Student: The target is a bacterial DUF2188 domain-containing protein: MAEKKPAVHTVPNKDGGWDNKQDGKTISHHPTKAAAEESGRRAAKQDKTEHRIHNKDGKISNANSYGNDPIPPKDKN

The starting binder is a nanobody: QLQLVESGGGLVQAGGSMRLSCAASRNIIHYELGWHRQAPGKQRELVAKILDDYIFYADSVKGRFTISRDNTKNTVYLQMNSLKVEDTAVYYCAALSLYSNYEYWGQGTQVTVSS

Structure prediction before any mutation:
Amino acid sequence: MAEKKPAVHTVPNKDGGWDNKQDGKTISHHPTKAAAEESGRRAAKQDKTEHRIHNKDGKISNANSYGNDPIPPKDKN
Amino acid sequence: QLQLVESGGGLVQAGGSMRLSCAASRNIIHYELGWHRQAPGKQRELVAKILDDYIFYADSVKGRFTISRDNTKNTVYLQMNSLKVEDTAVYYCAALSLYSNYEYWGQGTQVTVSS
């Protein structure tokens, strides 16, 4: 079974620019959101995983439509 | 499966402080953790979230609220200072898996800020 890779997250950096994060690591840093999104998209495509983009208002968007899950089920008891 | 249980809510006077805790049934390292709230008659809104060293706060709480976590206790916290009546809401802990689109939610804890 192939190892499942975690999602790539593009996030704002509080000291400026934008980071891509995966597997507990910052994998790249870029001066603009567009550059970070492009780099993050390529990393997610390479690993066959989701690309989650965190806007400055905290909301997550995804150009490749990871889908809004339906209202997530409550944890199974 | 991940279970989340919030605690620490209650009644507090405006200007006061309160700390919420969210105990997880499993290791929280594989999740983005966050706090949301829903005031009566309003939509649920994101308050704060933490992913590695990335932390987000809603503008309405910046400088007053602090999110943190203790991975050894599988617990995430929300320290709320300088509370306002407008902070009155049910507060929910949430965990978004880093490996799927699955998101887990607690049952919520009521915070009531009296003037």
């Amino acid at each position: 079974m192939a190892e499942k890779k975690p999602a790539v997250h593009t996030v704002p950096n509080k000291d400026g620019g934008w980071d891509n994060k995966q597997d507990g690591k910052t994998i790249s840093h870029h001066p603009t959101k567009a550059a970070a999104e492009e780099s993050g998209r390529r990393a997610a495509k390479q690993d066959k995983t989701e690309h989650r983009i965190h806007n400055k208002d905290g909301k997550i968007s995804n150009a490749n439509s990871y889908g809004n899950d339906p209202i997530p089920p409550k944890d199974k008891n | 499966q991940l279970q989340l249980v919030e605690s620490g809510g209650g009644l507090v006077q405006a200007g006061g402080s309160m700390r919420l805790s969210c105990a997880a049934s499993r290791n929280i390292i594989h999740y983005e953790l966050g706090w949301h709230r829903q005031a009566p008659g309003k939509q649920r809104e994101l308050v704060a979230k933490i992913l590695d060293d990335y932390i987000f706060y809603a503008d309405s709480v910046k400088g007053r609220f602090t999110i943190s976590r203790d991975n050894t206790k599988n617990t995430v916290y929300l320290q709320m200072n300088s509370l306002k009546v407008e902070d009155t809401a049910v507060y929910y802990c949430a965990a978004l898996s880093l490996y799927s689109n699955y998101e887990y939610w607690g049952q919520g804890t009521q915070v009531t800020v009296s003037s």

Where does it sit?

Tutor: All structures and outcomes here are predicted, not measured. Numbering is sequential along each chain, with no antibody scheme. The binder's CDR2 loop covers target strand residues His9, Val11, Lys21 and His54, plus the loop at Gly58. Its CDR3 loop follows target Lys4 to Ala7 and meets target Arg52.

Student: What do Lys49→Thr and Leu51→Gly do in CDR2?

Tutor: They bring a large predicted loss. Lys49 hydrogen-bonds to target His54 and the Gly58 backbone, while Leu51 rests on target His9. The shorter replacements probably cannot reach these partners, but the variant has no reliable placement.

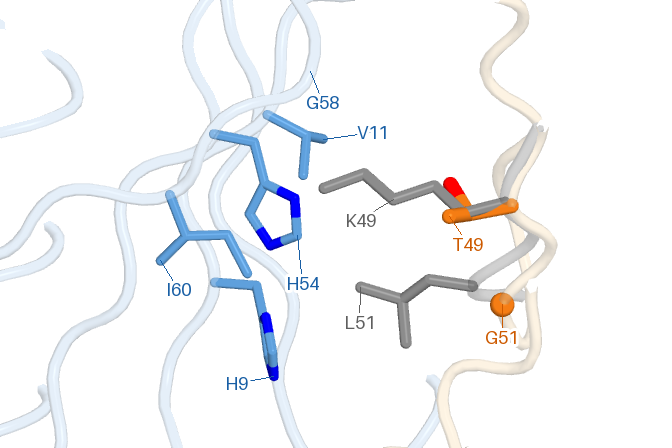
Lys49→Thr and Leu51→Gly overlaid on the starting pose near target His9, His54 and Gly58, with old side chains gray, new ones orange and target residues blue. In every panel, a dashed line is a polar contact in that particular model; the text counts only contacts that most of the models share.

Student: And Lys49→Leu with Asp53→Trp?

Tutor: Computed binding goes down sharply, with no dependable pose. Leucine cannot supply lysine's side-chain hydrogen bonds, and tryptophan cannot keep Asp53's salt bridge to target Lys21. Either could be responsible.

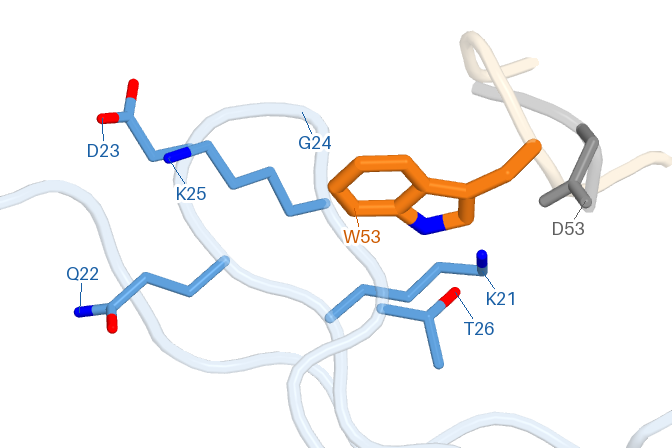
Asp53→Trp overlaid on the starting pose near target Lys21 and Gly24.

Student: What about Leu96→Trp and Glu103→Leu in CDR3?

Tutor: The modelled interface improves. Leu96 lies against target Arg52, whereas the broader tryptophan also reaches Ile60 and Ile71. Binder position 103 goes from grazing target Pro72 to packing against Pro73. Added nonpolar contact at either position may help. This becomes the parent, the best design so far, on which the next round builds.

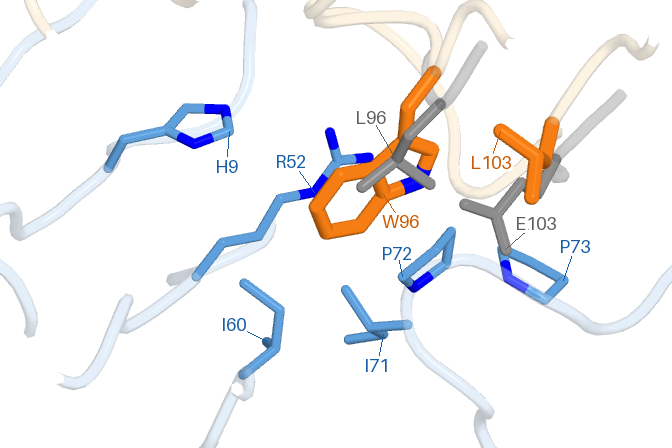
Leu96→Trp and Glu103→Leu with target Arg52, Ile60, Ile71 and Pro73.

Student: How do Leu98→Ser and Tyr102→Asp fare in that loop?

Tutor: They give a large predicted gain, and both carry forward. Ser98 keeps the backbone hydrogen bond to target Ala7 and trades packing on His9 for a hydrogen bond. Neither residue at binder 102 has a lasting partner. In CDR1, Glu32 gains a salt bridge to target Arg52 and packing on His54. Binder Trp96 exchanges target Ile60 for Ala7, while binder Asp52 and Ser97 release target Lys21 and Arg52. Serine may let the loop settle better, though this round cannot separate the replacements.

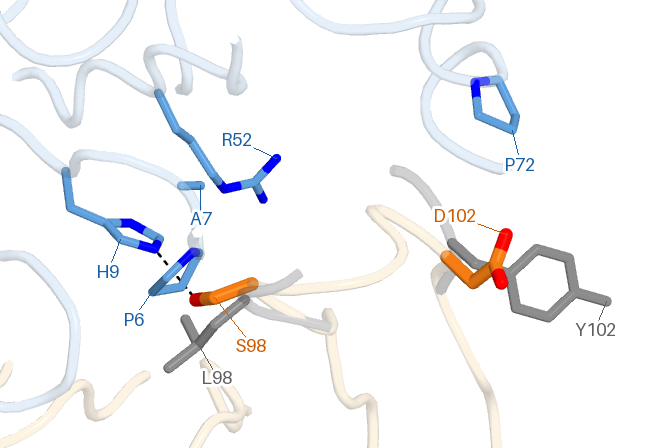
Leu98→Ser and Tyr102→Asp with target Ala7, His9 and Arg52.

Student: And Asn101→Ser alone?

Tutor: The predicted effect is positive, so Ser101 joins the parent. Both side chains only brush target Glu50, leaving the gain unexplained by contacts.

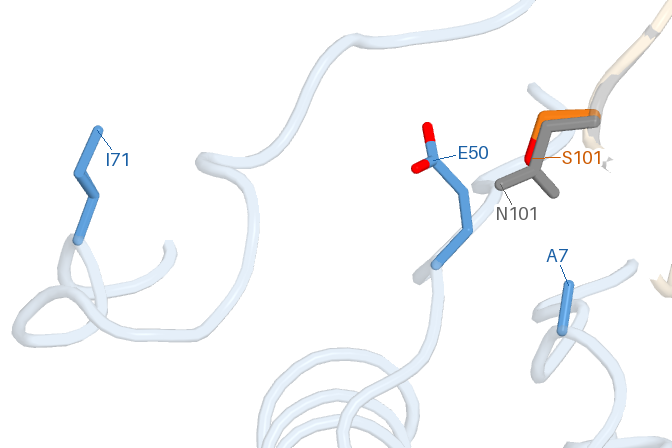
Asn101→Ser near target Glu50.

Student: What follows from Trp96→Leu with Ser100→Thr?

Tutor: The modelled interface deteriorates greatly. The parent's Trp96 spans target Ala7, His9 and Arg52; leucine meets Arg52 and Pro73. The binder shifts, and its Glu32 loses the salt bridge and His54 packing. Binder position 100, previously free, gains a backbone hydrogen bond to target Arg52, apparently too little compensation.

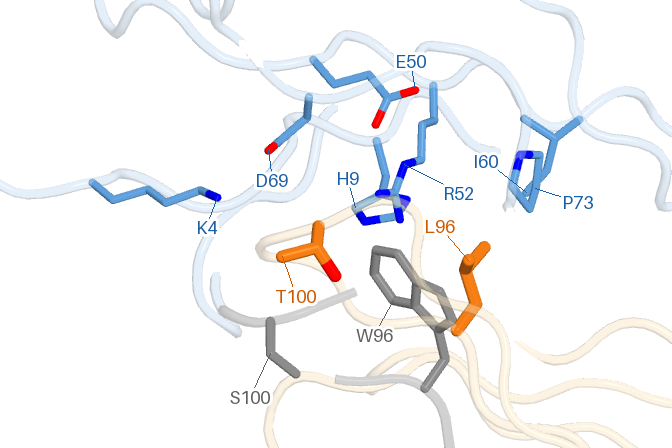
Trp96→Leu and Ser100→Thr with target His9, Arg52 and Pro73.

Student: How about Leu51→Thr with Trp96→Tyr?

Tutor: That pair is predicted to be strongly deleterious. Both original side chains lean on target His9, so changing them together may undermine that patch. No trustworthy pose emerges to show how.

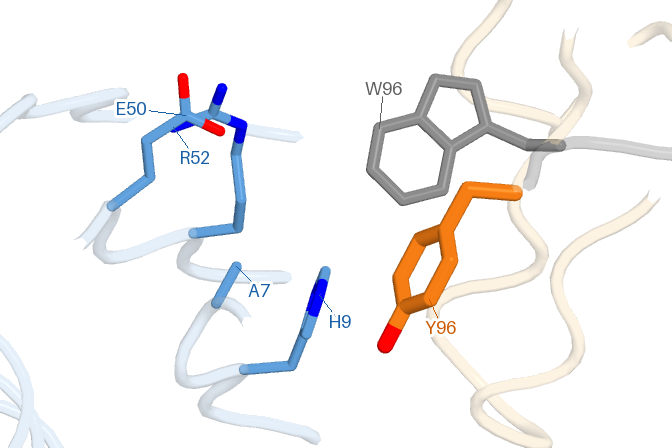
Trp96→Tyr with target Ala7, His9 and Arg52.

Student: And Leu51→Ile with Trp96→Lys?

Tutor: A large predicted loss results. Ile51 keeps target His9 and adds His54, but Lys96 gives up the ring's Ala7 and His9 contacts and puts a positive charge beside target Arg52, where repulsion is likely. Binder Ser98 also loses its bond to His9.

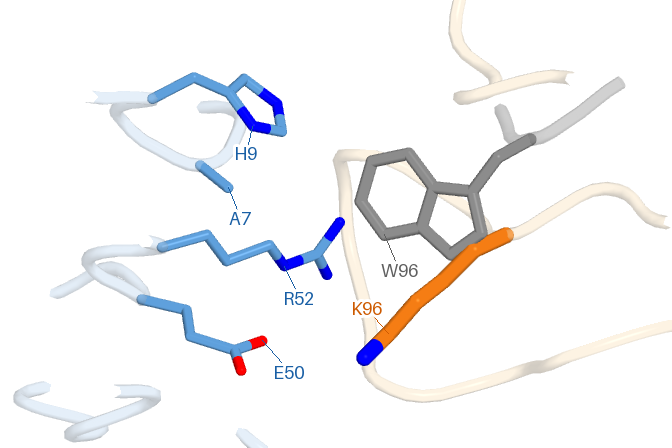
Trp96→Lys with target Ala7, His9 and Arg52.

Student: What does Ser98→Tyr do by itself?

Tutor: Its predicted effect is strongly negative. The backbone bond to target Ala7 survives, but the hydrogen bond to His9 disappears, and binder Glu32 stops packing against target His54. Tyrosine's hydroxyl probably sits too far out to stand in for serine's.

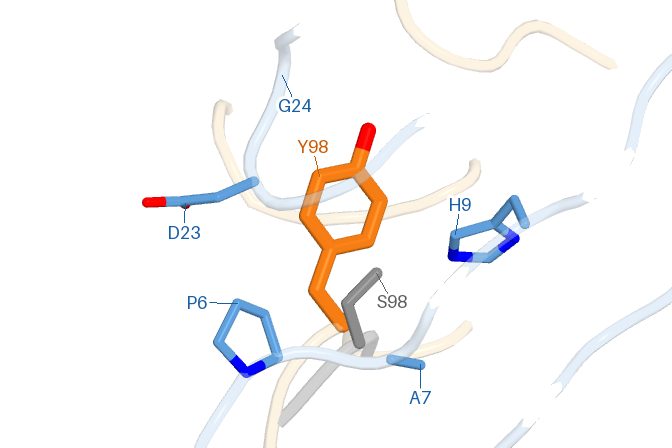
Ser98→Tyr with target Ala7, His9 and Asp23.

Student: Suppose a round combines Trp96→Leu and Leu103→Glu?

Tutor: Computed binding goes far down. Leu96 only skims target Arg52 and Ile60, and binder Glu32 loses its salt bridge. Neither residue at binder 103 holds a steady contact now, which points toward position 96.

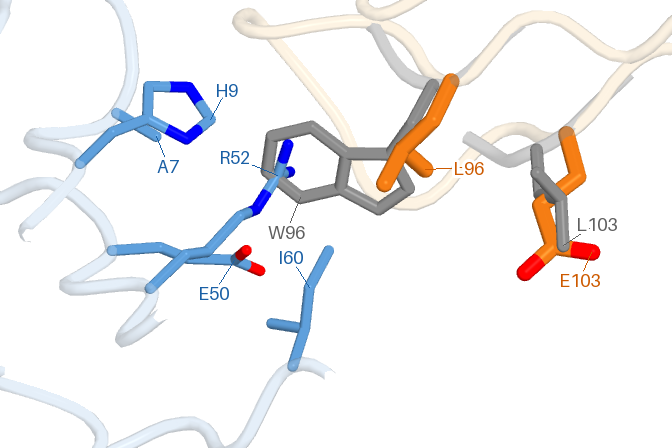
Trp96→Leu and Leu103→Glu with target Arg52 and Ile60.

Student: And Trp96→Leu with Ser98→Leu?

Tutor: The predicted loss is large. Leu96 retains only target Arg52, and Leu98 packs against target His9 instead of hydrogen-bonding to it. The pose moves and binder Glu32's salt bridge breaks, suggesting these contacts depend on one another.

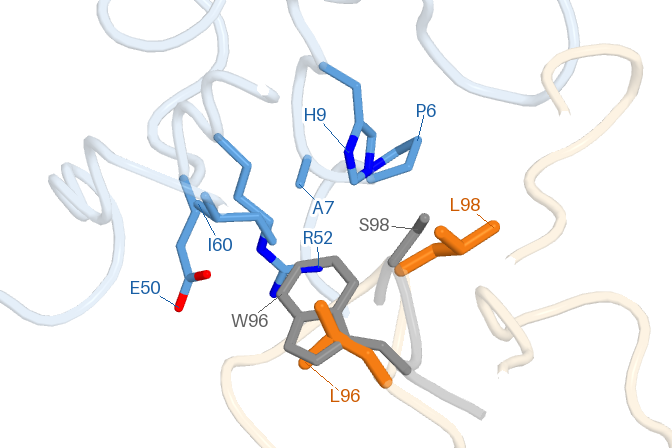
Ser98→Leu and Trp96→Leu with target Ala7, His9 and Arg52.

Student: What about Trp96→Leu alone?

Tutor: It is predicted to be highly deleterious, which isolates tryptophan's contribution. Leucine keeps target Arg52 but loses Ala7 and His9. The binder shifts, and its Glu32 loses both the salt bridge and His54 packing. Binder Ser97 and Ser100 gain backbone bonds to Arg52 without making up the difference. The broad ring seems to hold the binder where Glu32 can engage.

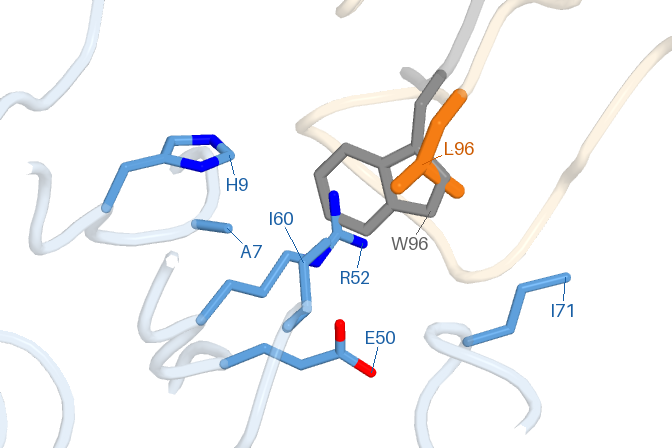
Trp96→Leu with target Ala7, His9 and Arg52.

Student: Back in CDR2, how does Lys49→Trp fare?

Tutor: The modelled interface deteriorates severely. Lysine's hydrogen bonds to target His54 and the Gly58 backbone give way to glancing contact with His54 and Ile60. Although binder Glu32 gains contact with target His9, bulk appears a poor substitute for a flexible hydrogen-bond donor.

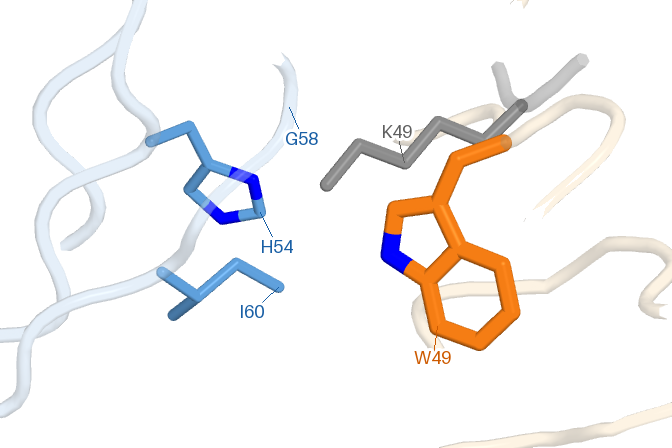
Lys49→Trp with target His54, Gly58 and Ile60.

Student: And Asp52→Glu with Asp53→Trp?

Tutor: Computed binding goes down steeply. Glu52 loosens the contact with target Gly24. Trp53 spreads over target His9, Val11, Lys21 and Gly24 but sacrifices the Lys21 salt bridge. Charge pairing may matter more than coverage here, though neither replacement is isolated.

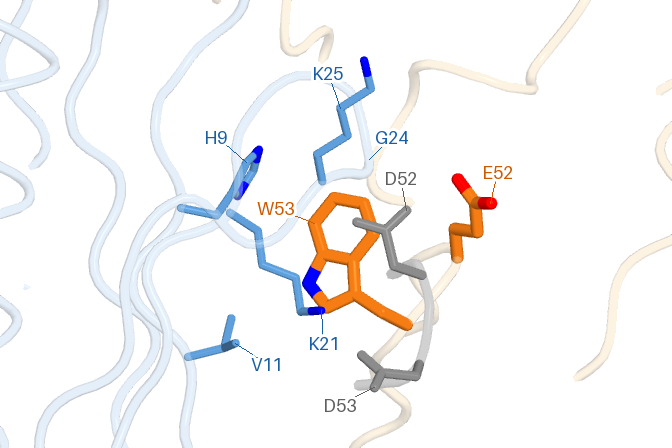
Asp53→Trp and Asp52→Glu with target Val11, Lys21 and Gly24.

Student: What of Asp52→Ile with Ser100→Phe?

Tutor: The predicted effect is negative. Ile52 keeps target Gly24 and adds Lys21, while Phe100 grazes target Lys4 where serine has no regular partner. These contacts do not explain the loss.

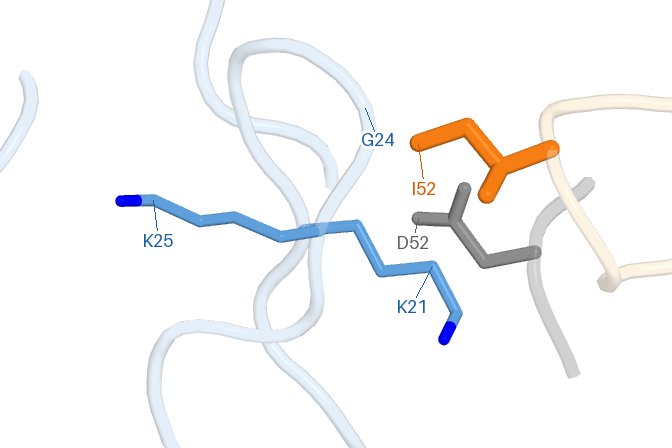
Asp52→Ile with target Lys21 and Gly24.

Student: How do Tyr54→Phe and Trp96→Ile compare with the parent?

Tutor: They produce a large predicted loss. Phe54 preserves tyrosine's packing against target Val11, Pro12 and His54, whereas Ile96 scarcely reaches target Arg52 and Pro73. Binder Glu32 and Leu46 also lose packing. Removing tryptophan is the likelier cause.

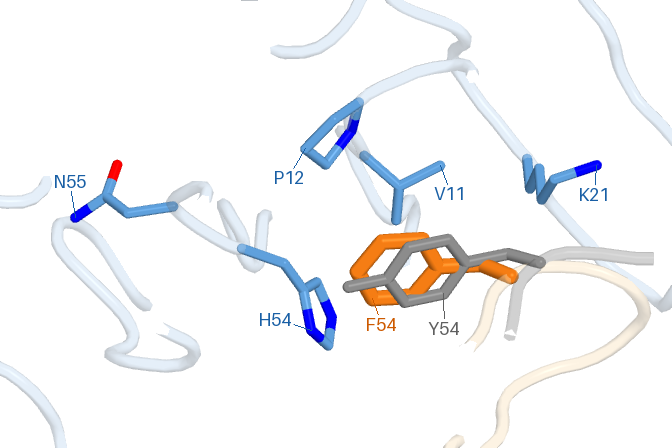
Tyr54→Phe with target Val11, Pro12 and His54.

Student: And Trp96→Leu with Ser98→Phe?

Tutor: Computed binding goes down. Both positions lose target His9, the pose shifts, and binder Glu32's salt bridge breaks. Binder Leu51 and Asp52 pick up target Lys21, which might explain why the loss is milder than with Trp96→Leu alone.

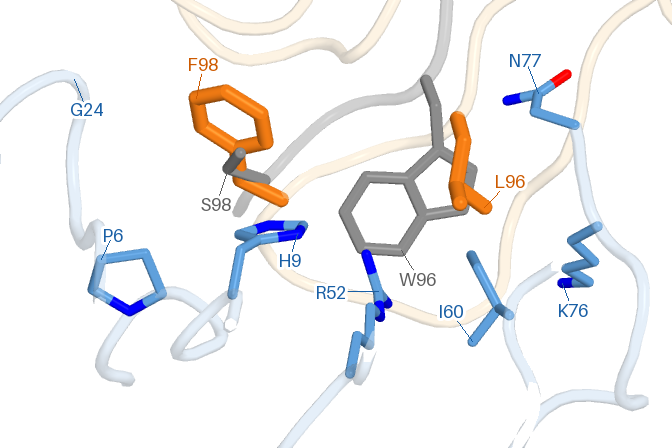
Trp96→Leu and Ser98→Phe with target His9 and Arg52.

Student: What happens with Glu32→Arg and Ser101→Asn?

Tutor: The predicted effect is heavily negative, and no convincing pose remains. Arginine puts a positive charge where glutamate pairs with target Arg52 and hydrogen-bonds to His54, so repulsion is plausible. Restoring Asn101 also undoes an earlier predicted gain.

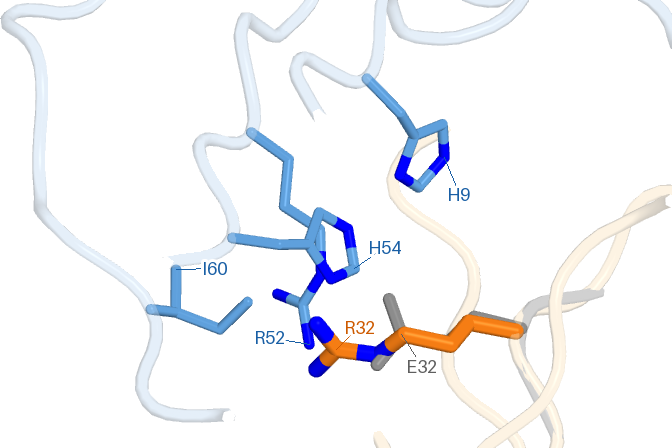
Glu32→Arg overlaid on the parent's pose near target Arg52 and His54.

Student: And Trp96→Leu with Ser101→Pro?

Tutor: The modelled interface deteriorates sharply. Leu96 keeps only target Arg52, and Pro101 adds just faint contact with Arg52 and Ile71. The binder shifts, losing Glu32's salt bridge and Ser98's bond to target His9. Losing tryptophan could account for much of this.

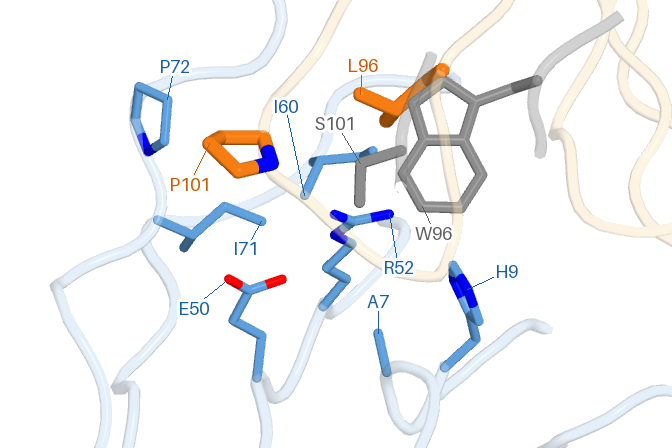
Trp96→Leu and Ser101→Pro with target His9, Glu50 and Arg52.

Student: Which design is best overall?

Tutor: The one carrying Leu96→Trp, Leu98→Ser, Asn101→Ser, Tyr102→Asp and Glu103→Leu, a large predicted gain over the start: QLQLVESGGGLVQAGGSMRLSCAASRNIIHYELGWHRQAPGKQRELVAKILDDYIFYADSVKGRFTISRDNTKNTVYLQMNSLKVEDTAVYYCAAWSSYSSDLYWGQGTQVTVSS

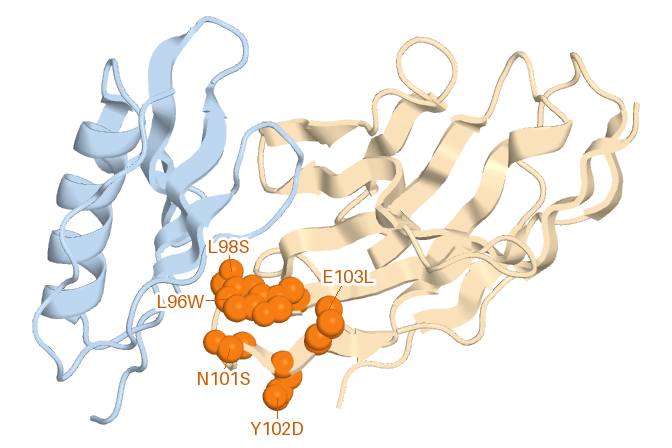
The whole complex, with the target pale blue, the binder pale orange and side chains that differ from the start as orange spheres.

Student: So what does this target want from a binder?

Tutor: In CDR3, the predictions favor tryptophan at 96, lying across target Ala7, His9 and Arg52, and a small hydrogen-bonding serine at 98 beside target His9. They also prefer serine to asparagine at 101, for unclear reasons. Elsewhere they favor lysine at 49 for target His54 and Gly58 and, on evidence from paired replacements only, acidic residues at 32 and 53 facing target Arg52 and Lys21.

Packing completes the modelled interface: binder Leu51 on target His9, Tyr54 on target Val11 and Pro12, Leu46 and Phe56 on target Gly58, and Tyr99 along target Lys4 to Pro6. The predictions argue against smaller side chains at 96, bulky rings at 49 or 98, positive charge near target Arg52, and trading a well-placed polar contact for more surface.